The target was YigI, a medium/long-chain acyl-CoA thioesterase from Pseudomonadota.

Target sequence: MSQTPLSPSLLEPPSGLQTHLGFELTEWSRDHARVELDFAPHLHNRQGLLHGGIHALMLDTAMGYAGCYTGDPERKQDALTLSLTVNYIGQLQGKRIIATAKRTGGGRRTYFAEATVTDETGAIAASATGVFRYRSGPLTA

The binder was a nanobody, starting from this sequence: QLQLVESGGGLVQAGGSMRLSCAASRNILAYVVGWHRQAPGKQRELVAKIWVEDTKYADSVKGRFTISRDNTKNTVYLQMNSLKVEDTAVYYCAARFWTGDDYYWGQGTQVTVSS

Co-folded model of the target and the binder:
Amino acid sequence: MSQTPLSPSLLEPPSGLQTHLGFELTEWSRDHARVELDFAPHLHNRQGLLHGGIHALMLDTAMGYAGCYTGDPERKQDALTLSLTVNYIGQLQGKRIIATAKRTGGGRRTYFAEATVTDETGAIAASATGVFRYRSGPLTA
Amino acid sequence: QLQLVESGGGLVQAGGSMRLSCAASRNILAYVVGWHRQAPGKQRELVAKIWVEDTKYADSVKGRFTISRDNTKNTVYLQMNSLKVEDTAVYYCAARFWTGDDYYWGQGTQVTVSS
Repeated sequence: MSQTPLSPSLLEPPSGLQTHLGFELTEWSRDHARVELDFAPHLHNRQGLLHGGIHALMLDTAMGYAGCYTGDPERKQDALTLSLTVNYIGQLQGKRIIATAKRTGGGRRTYFAEATVTDETGAIAASATGVFRYRSGPLTA
Repeated sequence: QLQLVESGGGLVQAGGSMRLSCAASRNILAYVVGWHRQAPGKQRELVAKIWVEDTKYADSVKGRFTISRDNTKNTVYLQMNSLKVEDTAVYYCAARFWTGDDYYWGQGTQVTVSS
């Protein structure tokens, strides 16, 4: 009898998602991550504005990376999102979507993070807080 | 998915230097990227690897080889100095996502060190 994983890792590369959306991790260090995405027509809602779900995805992704930097490539760390609260603040003015996140606290099993979505002009589109559960991943030798 | 292309190999005299490049088709900051080599009749061996800022080297190349990266070009380099005949091998770039187990491999580039 086999068990199918019920909650895939937040940080596992999704099949096709990164390719379709085109977002990239551009900064990563202890308690910090930055993810960027260029605007493209398929990311907009019917009103021509960046879809709210794209903001949430980038915020969640950046906060997930921010808590999972171990400093050691042989120490794998992964996390699951437990909650994500997004405040939609304004409209982006530029062409580059930037999510910047920091781990703000936590313990052995959970961590807390904050993030914002901005653009290259300094406009602020969204902010978020999140709670994450550390999960075991495959150990390397 | 991820494509890796090595370049920079060739013929070099012992004591010389050479730089290999591994160009990735996508951003690789979250990947552990390494150089491996395989001499004729030998098993493939790790030479050096880099993850974000952390580097590790095989004992046989410490002090002579340096791995580095340029994330704006999605490229990882291997600077090889003080080359020896025993460094002759096909050099392969390999990468895995940091939480994953599957490696992506390049096709290799030949390095030949003549005495």

Both chains are numbered sequentially, without an antibody scheme. The site on YigI comprised a strand from Glu24 to Trp28, the helical residues Tyr65 and Cys68, and a loop from Tyr69 to Asp78. No assay was performed, so all structures and effects on binding described here are a model's predictions.

At the outset, the nanobody's CDR1 lay along the strand, CDR2 met target Trp28 and the first half of the loop, and CDR3 reached target Tyr65 and Lys76. Each variant was made from the working design, the best sequence up to that point.

D54N, in CDR2, was favored by the calculation and entered the working design. The aspartate had only grazed the target loop, whereas the asparagine hydrogen-bonded to Tyr69 and rested against Gly71. Binder Ala30 also gained contact with target Tyr65. A neutral amide probably suited this acidic stretch of loop better than another carboxylate.

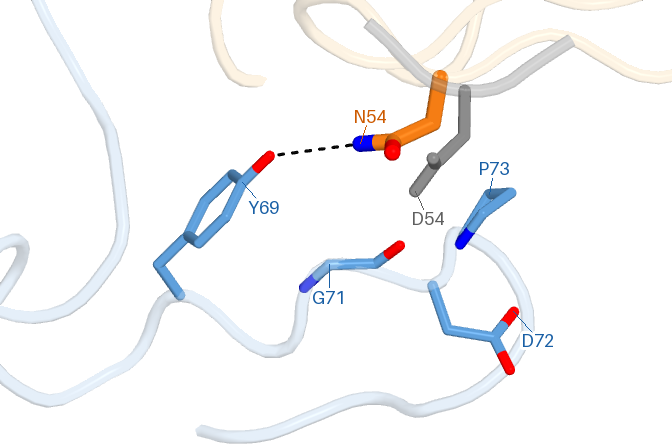
D54N, with the old side chain in gray, the new one in orange, and target Tyr69, Gly71, Asp72 and Pro73 in blue. Only one of the repeated predictions is pictured each time, with dashes for its possible hydrogen bonds; the description keeps to bonds found in a majority of the models.

V52M, also in CDR2, was strongly disfavored. Methionine touched target Trp28 and Tyr69 as valine had, but binder Trp51 lost both residues, and the CDR1 contacts shifted. The longer side chain may have crowded its neighbor off the surface.

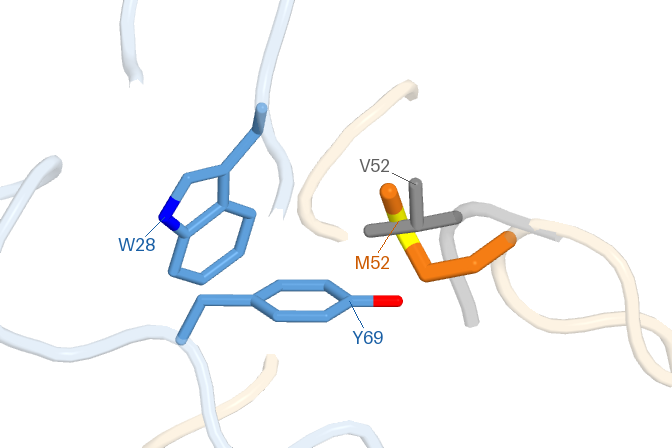
V52M beside target Trp28 and Tyr69.

For W51Y, the calculation came out heavily against the change. The tryptophan had spread across target Trp28 and the loop from Tyr69 to Pro73, while the tyrosine variant could not be placed reliably. A polar hydroxyl may have been unwelcome there, but no dependable contacts were available to show it.

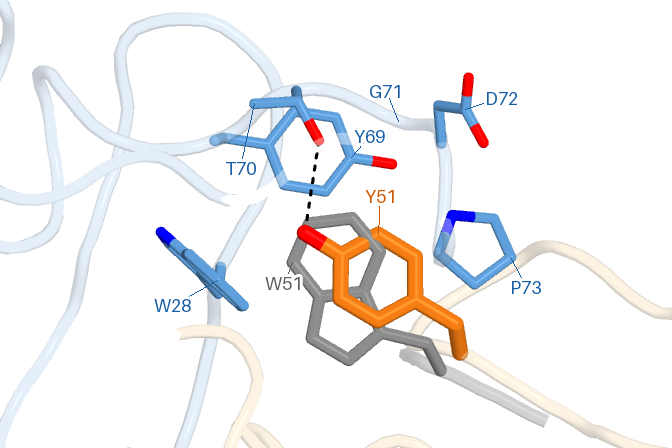
W51Y with target Trp28 and the loop from Tyr69 to Pro73.

N27A, in CDR1, made no appreciable difference and was not kept. Alanine still touched target Glu24 but gave up the hydrogen bond to the Leu25 backbone, which suggested that this bond contributed little on balance.

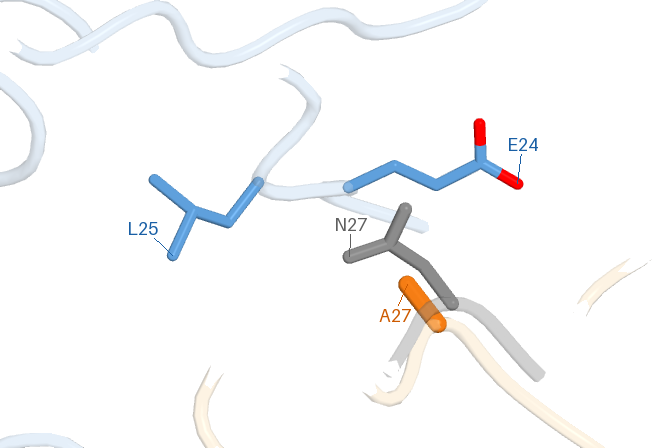
N27A next to target Glu24 and Leu25.

R96Y, in CDR3, was disfavored by a wide margin. The arginine had donated a hydrogen bond to the backbone of target Pro73, despite lying near the like charge of Lys76. With tyrosine, the model found no convincing arrangement of the complex.

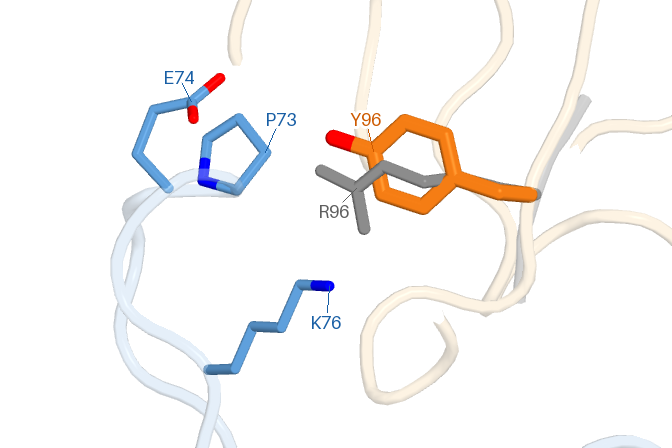
R96Y near target Pro73, Glu74 and Lys76.

R96G removed that side chain altogether and was also strongly disfavored. Glycine made no consistent contact with the target. Both replacements eliminated the positive charge near target Lys76, so arginine's reach and backbone hydrogen bond apparently outweighed any repulsion.

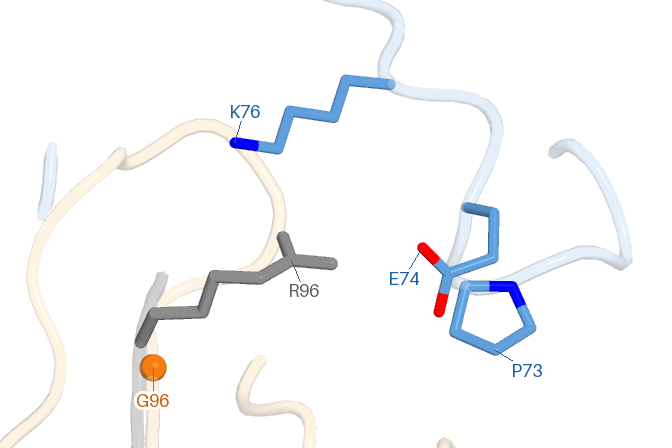
R96G with target Pro73, Glu74 and Lys76.

T99N, further along CDR3, left the prediction essentially unchanged. Threonine had leaned on target Asp78, and asparagine hydrogen-bonded to it while also touching Leu139. The new bond may only have repaid the cost of stripping water from the amide. The working design kept Thr99.

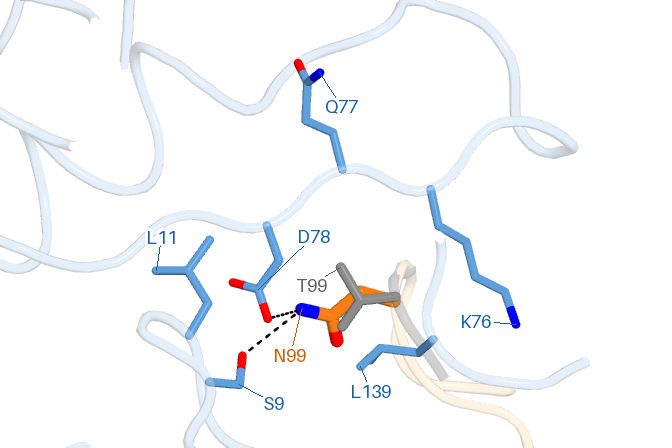
T99N among target residues including Asp78 and Leu139.

The calculation strongly disfavored V52F. Valine had fitted against target Trp28 and Tyr69, but phenylalanine left the binding mode uncertain. Taken with methionine, this pointed to a space suited to a compact, branched side chain, where added hydrophobic bulk was a liability.

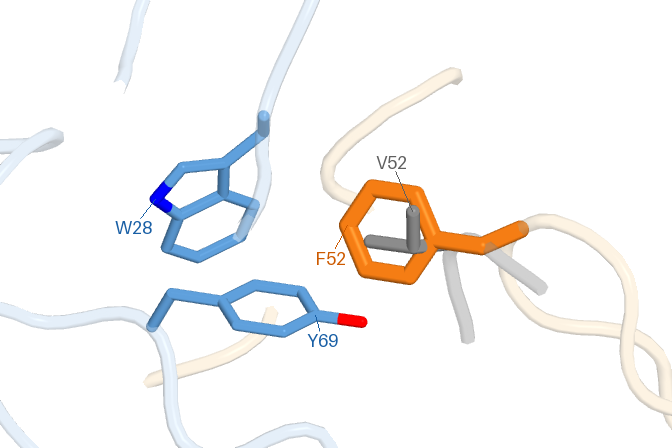
V52F alongside target Trp28 and Tyr69.

W98F, in CDR3, was favored and was carried forward with Asn54. Tryptophan had contacted target Trp28 and Tyr65 and hydrogen-bonded to the Gln77 backbone. Phenylalanine lost that bond, kept both aromatic partners, and added Leu11 and Cys68. The smaller ring plausibly settled better into this hydrophobic patch.

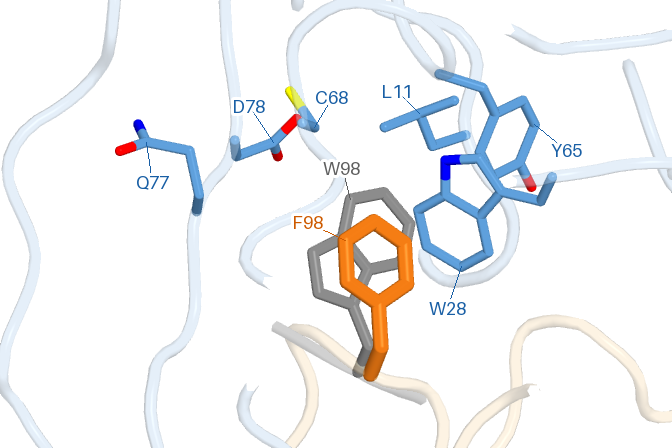
W98F with target Leu11, Trp28, Tyr65, Cys68 and Gln77.

Y103L, near the end of CDR3, was neither favored nor disfavored, and the tyrosine stayed. Neither side chain engaged the target persistently, as would be expected for a position outside the interface.

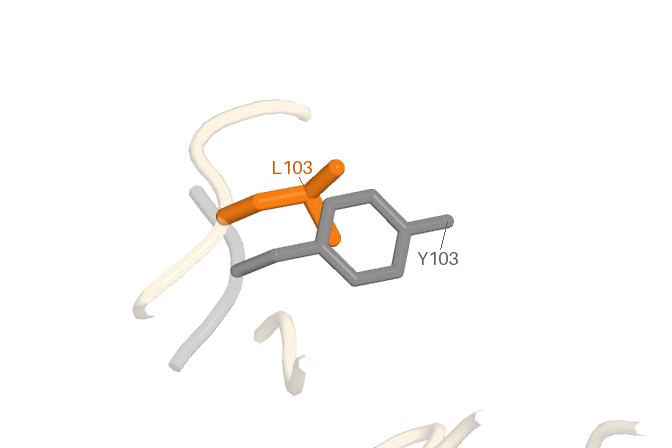
Y103L, with no target residue near enough to be drawn.

W51L was favored by the calculation and joined Asn54 and Phe98 in the working design. Of tryptophan's broad footprint, leucine retained only target Trp28 and Pro73, while binder Lys49 gained packing against target Glu74. Smaller size alone could not explain this, since tyrosine had been strongly disfavored, albeit before Phe98 was present. Leucine's branched, wholly nonpolar shape may have matched those two target rings better.

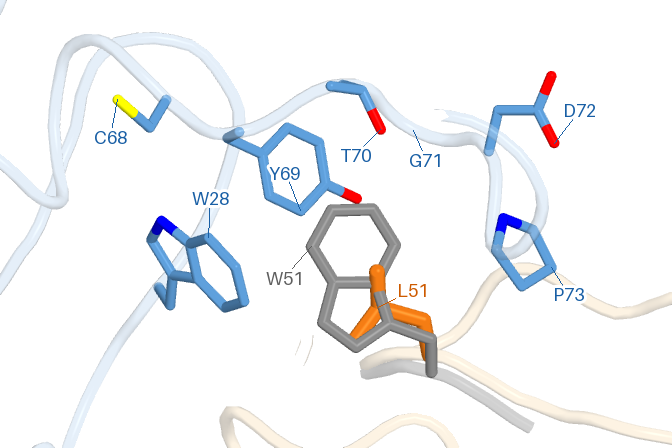
W51L with target Trp28 and the stretch from Cys68 to Pro73.

F98E was heavily disfavored. Phenylalanine had nestled against target Trp28, Tyr65 and Cys68, and the glutamate variant gave no trustworthy placement. Losing the ring and bringing a charge to a nonpolar patch were the likely costs.

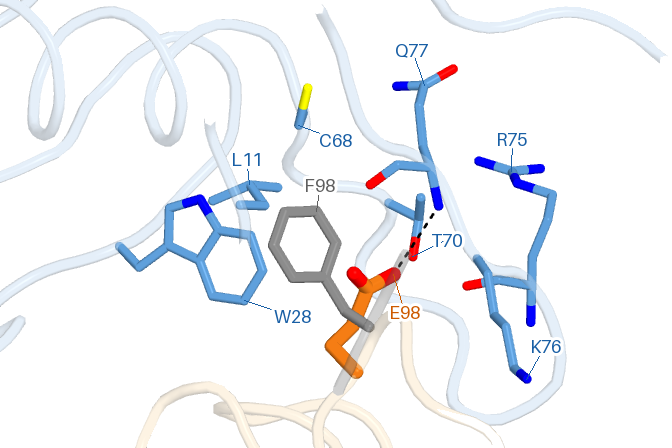
F98E among target residues including Leu11, Trp28, Cys68 and Lys76.

With T99P, the calculation strongly favored the existing threonine. Proline contacted target Lys76 instead of Asp78, and the effects spread. Binder Phe98 and Ala30 picked up contacts, but Arg96 lost its hydrogen bond to target Pro73, and binder Lys56 lost its packing on that same residue. Proline's restricted backbone probably reshaped CDR3 and shifted the nanobody on the loop.

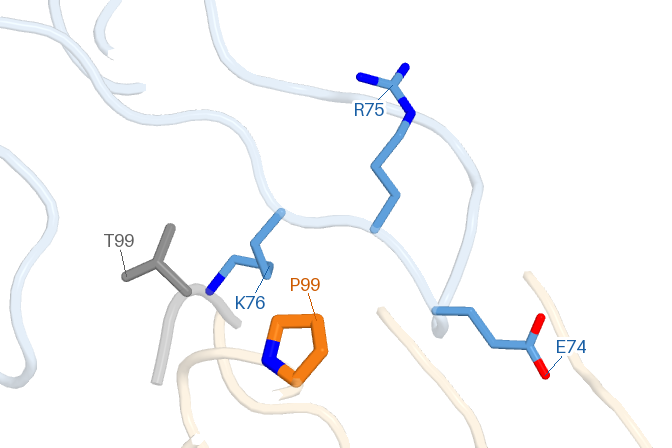
T99P, with the old binder laid onto the new pose, near target Glu74, Arg75 and Lys76.

N54Y was disfavored. Tyrosine still lay against target Tyr69 and Gly71 but lacked asparagine's hydrogen bond to Tyr69. Aspartate had lacked it too, supporting the idea that this bond underlay the preference for asparagine.

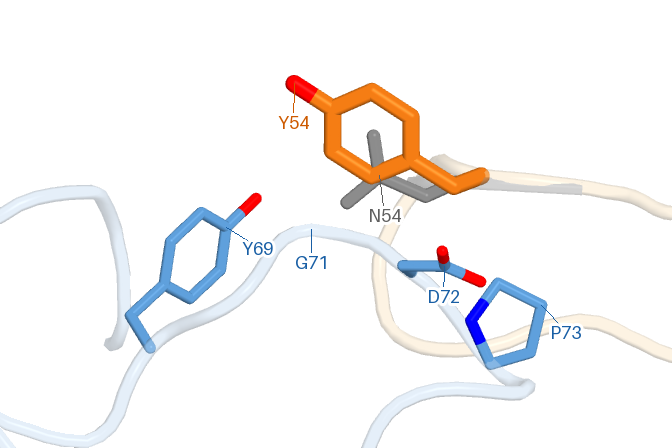
N54Y beside target Tyr69, Gly71, Asp72 and Pro73.

The calculation disfavored T99E. Glutamate kept the contact with target Asp78 and reached Leu11, but it put a negative charge beside the Asp78 carboxylate. Repulsion was a reasonable explanation, given that neutral asparagine had been tolerated.

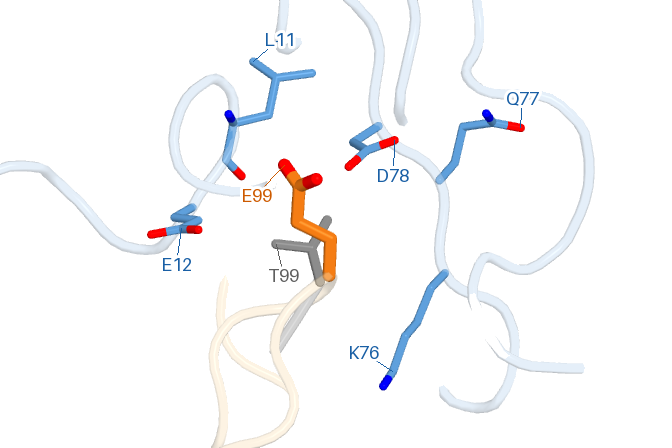
T99E near target Leu11, Glu12, Lys76 and Asp78.

F98W, which restored the starting residue, was disfavored. Tryptophan kept target Trp28 and Cys68 and touched Leu11 and Gln77, but it lost Tyr65. The preference for phenylalanine thus held with either tryptophan or leucine at binder position 51, again suggesting a better fit for the smaller ring.

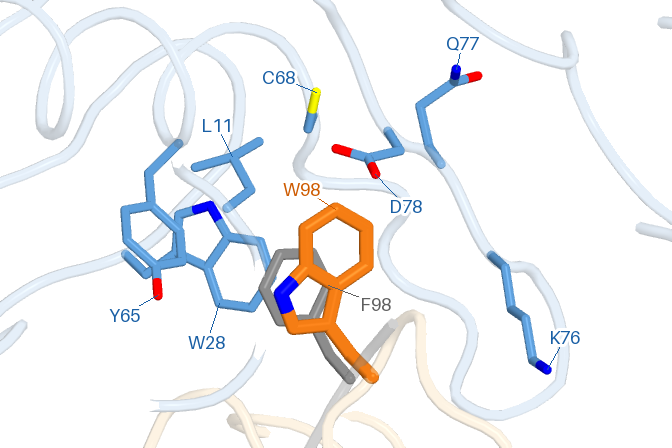
F98W with target Leu11, Trp28, Tyr65, Cys68 and Gln77.

G100Y, in CDR3, came out disfavored. The glycine backbone had hydrogen-bonded to target Lys76, and tyrosine traded that bond for packing against Pro13 and Pro138. Glycine's conformational freedom may have been what allowed the bond to form.

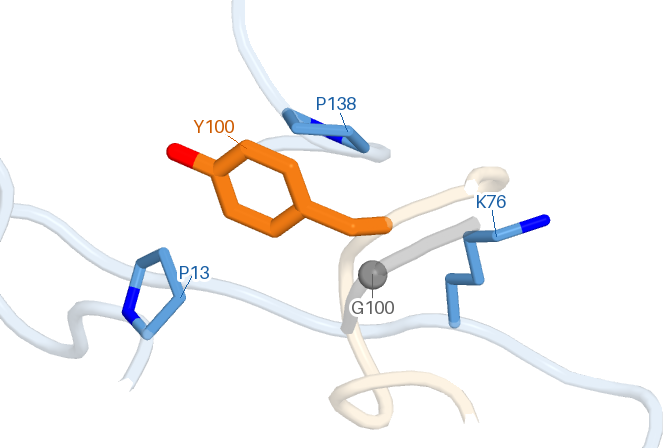
G100Y with target Pro13, Lys76 and Pro138.

The best design overall was W51L+D54N+W98F. The calculation strongly favored it over the starting nanobody, and its interface was predicted with confidence.

Final sequence: QLQLVESGGGLVQAGGSMRLSCAASRNILAYVVGWHRQAPGKQRELVAKILVENTKYADSVKGRFTISRDNTKNTVYLQMNSLKVEDTAVYYCAARFFTGDDYYWGQGTQVTVSS

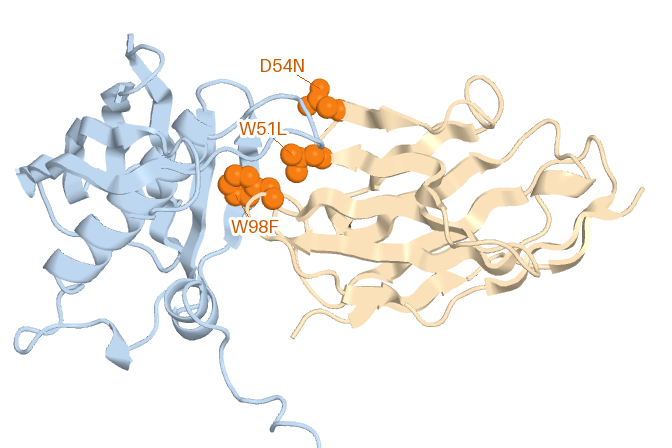
The whole final complex, with the target in pale blue, the binder in pale orange, and the side chains of W51L+D54N+W98F as orange spheres.

Against this target, the predictions favored nonpolar side chains of well-matched size around Trp28. Binder Leu51 bridged it to target Pro73, Val52 to target Tyr69, and Phe98 to target Tyr65 and Cys68. Along the target loop, they favored specific hydrogen bonds, made by a small neutral amide at binder position 54 with Tyr69, by arginine at 96 with the Pro73 backbone, and by a glycine backbone at 100 with Lys76. Binder Leu29 covered the strand, and binder Lys49 and Asp101 formed salt bridges with target Glu74 and Lys76, respectively, although no variant tested these three positions.

The substitutions tried at binder positions 27 and 103 mattered little, and position 99 accepted either threonine or asparagine. The predictions argued against tyrosine at 51, extra bulk at 52, 54 or 100, replacing Arg96, tryptophan at 98, a negative charge at 98 or 99, and proline at 99. Overall, predicted binding seemed to depend more on how well a side chain fitted than on how much of the target it touched.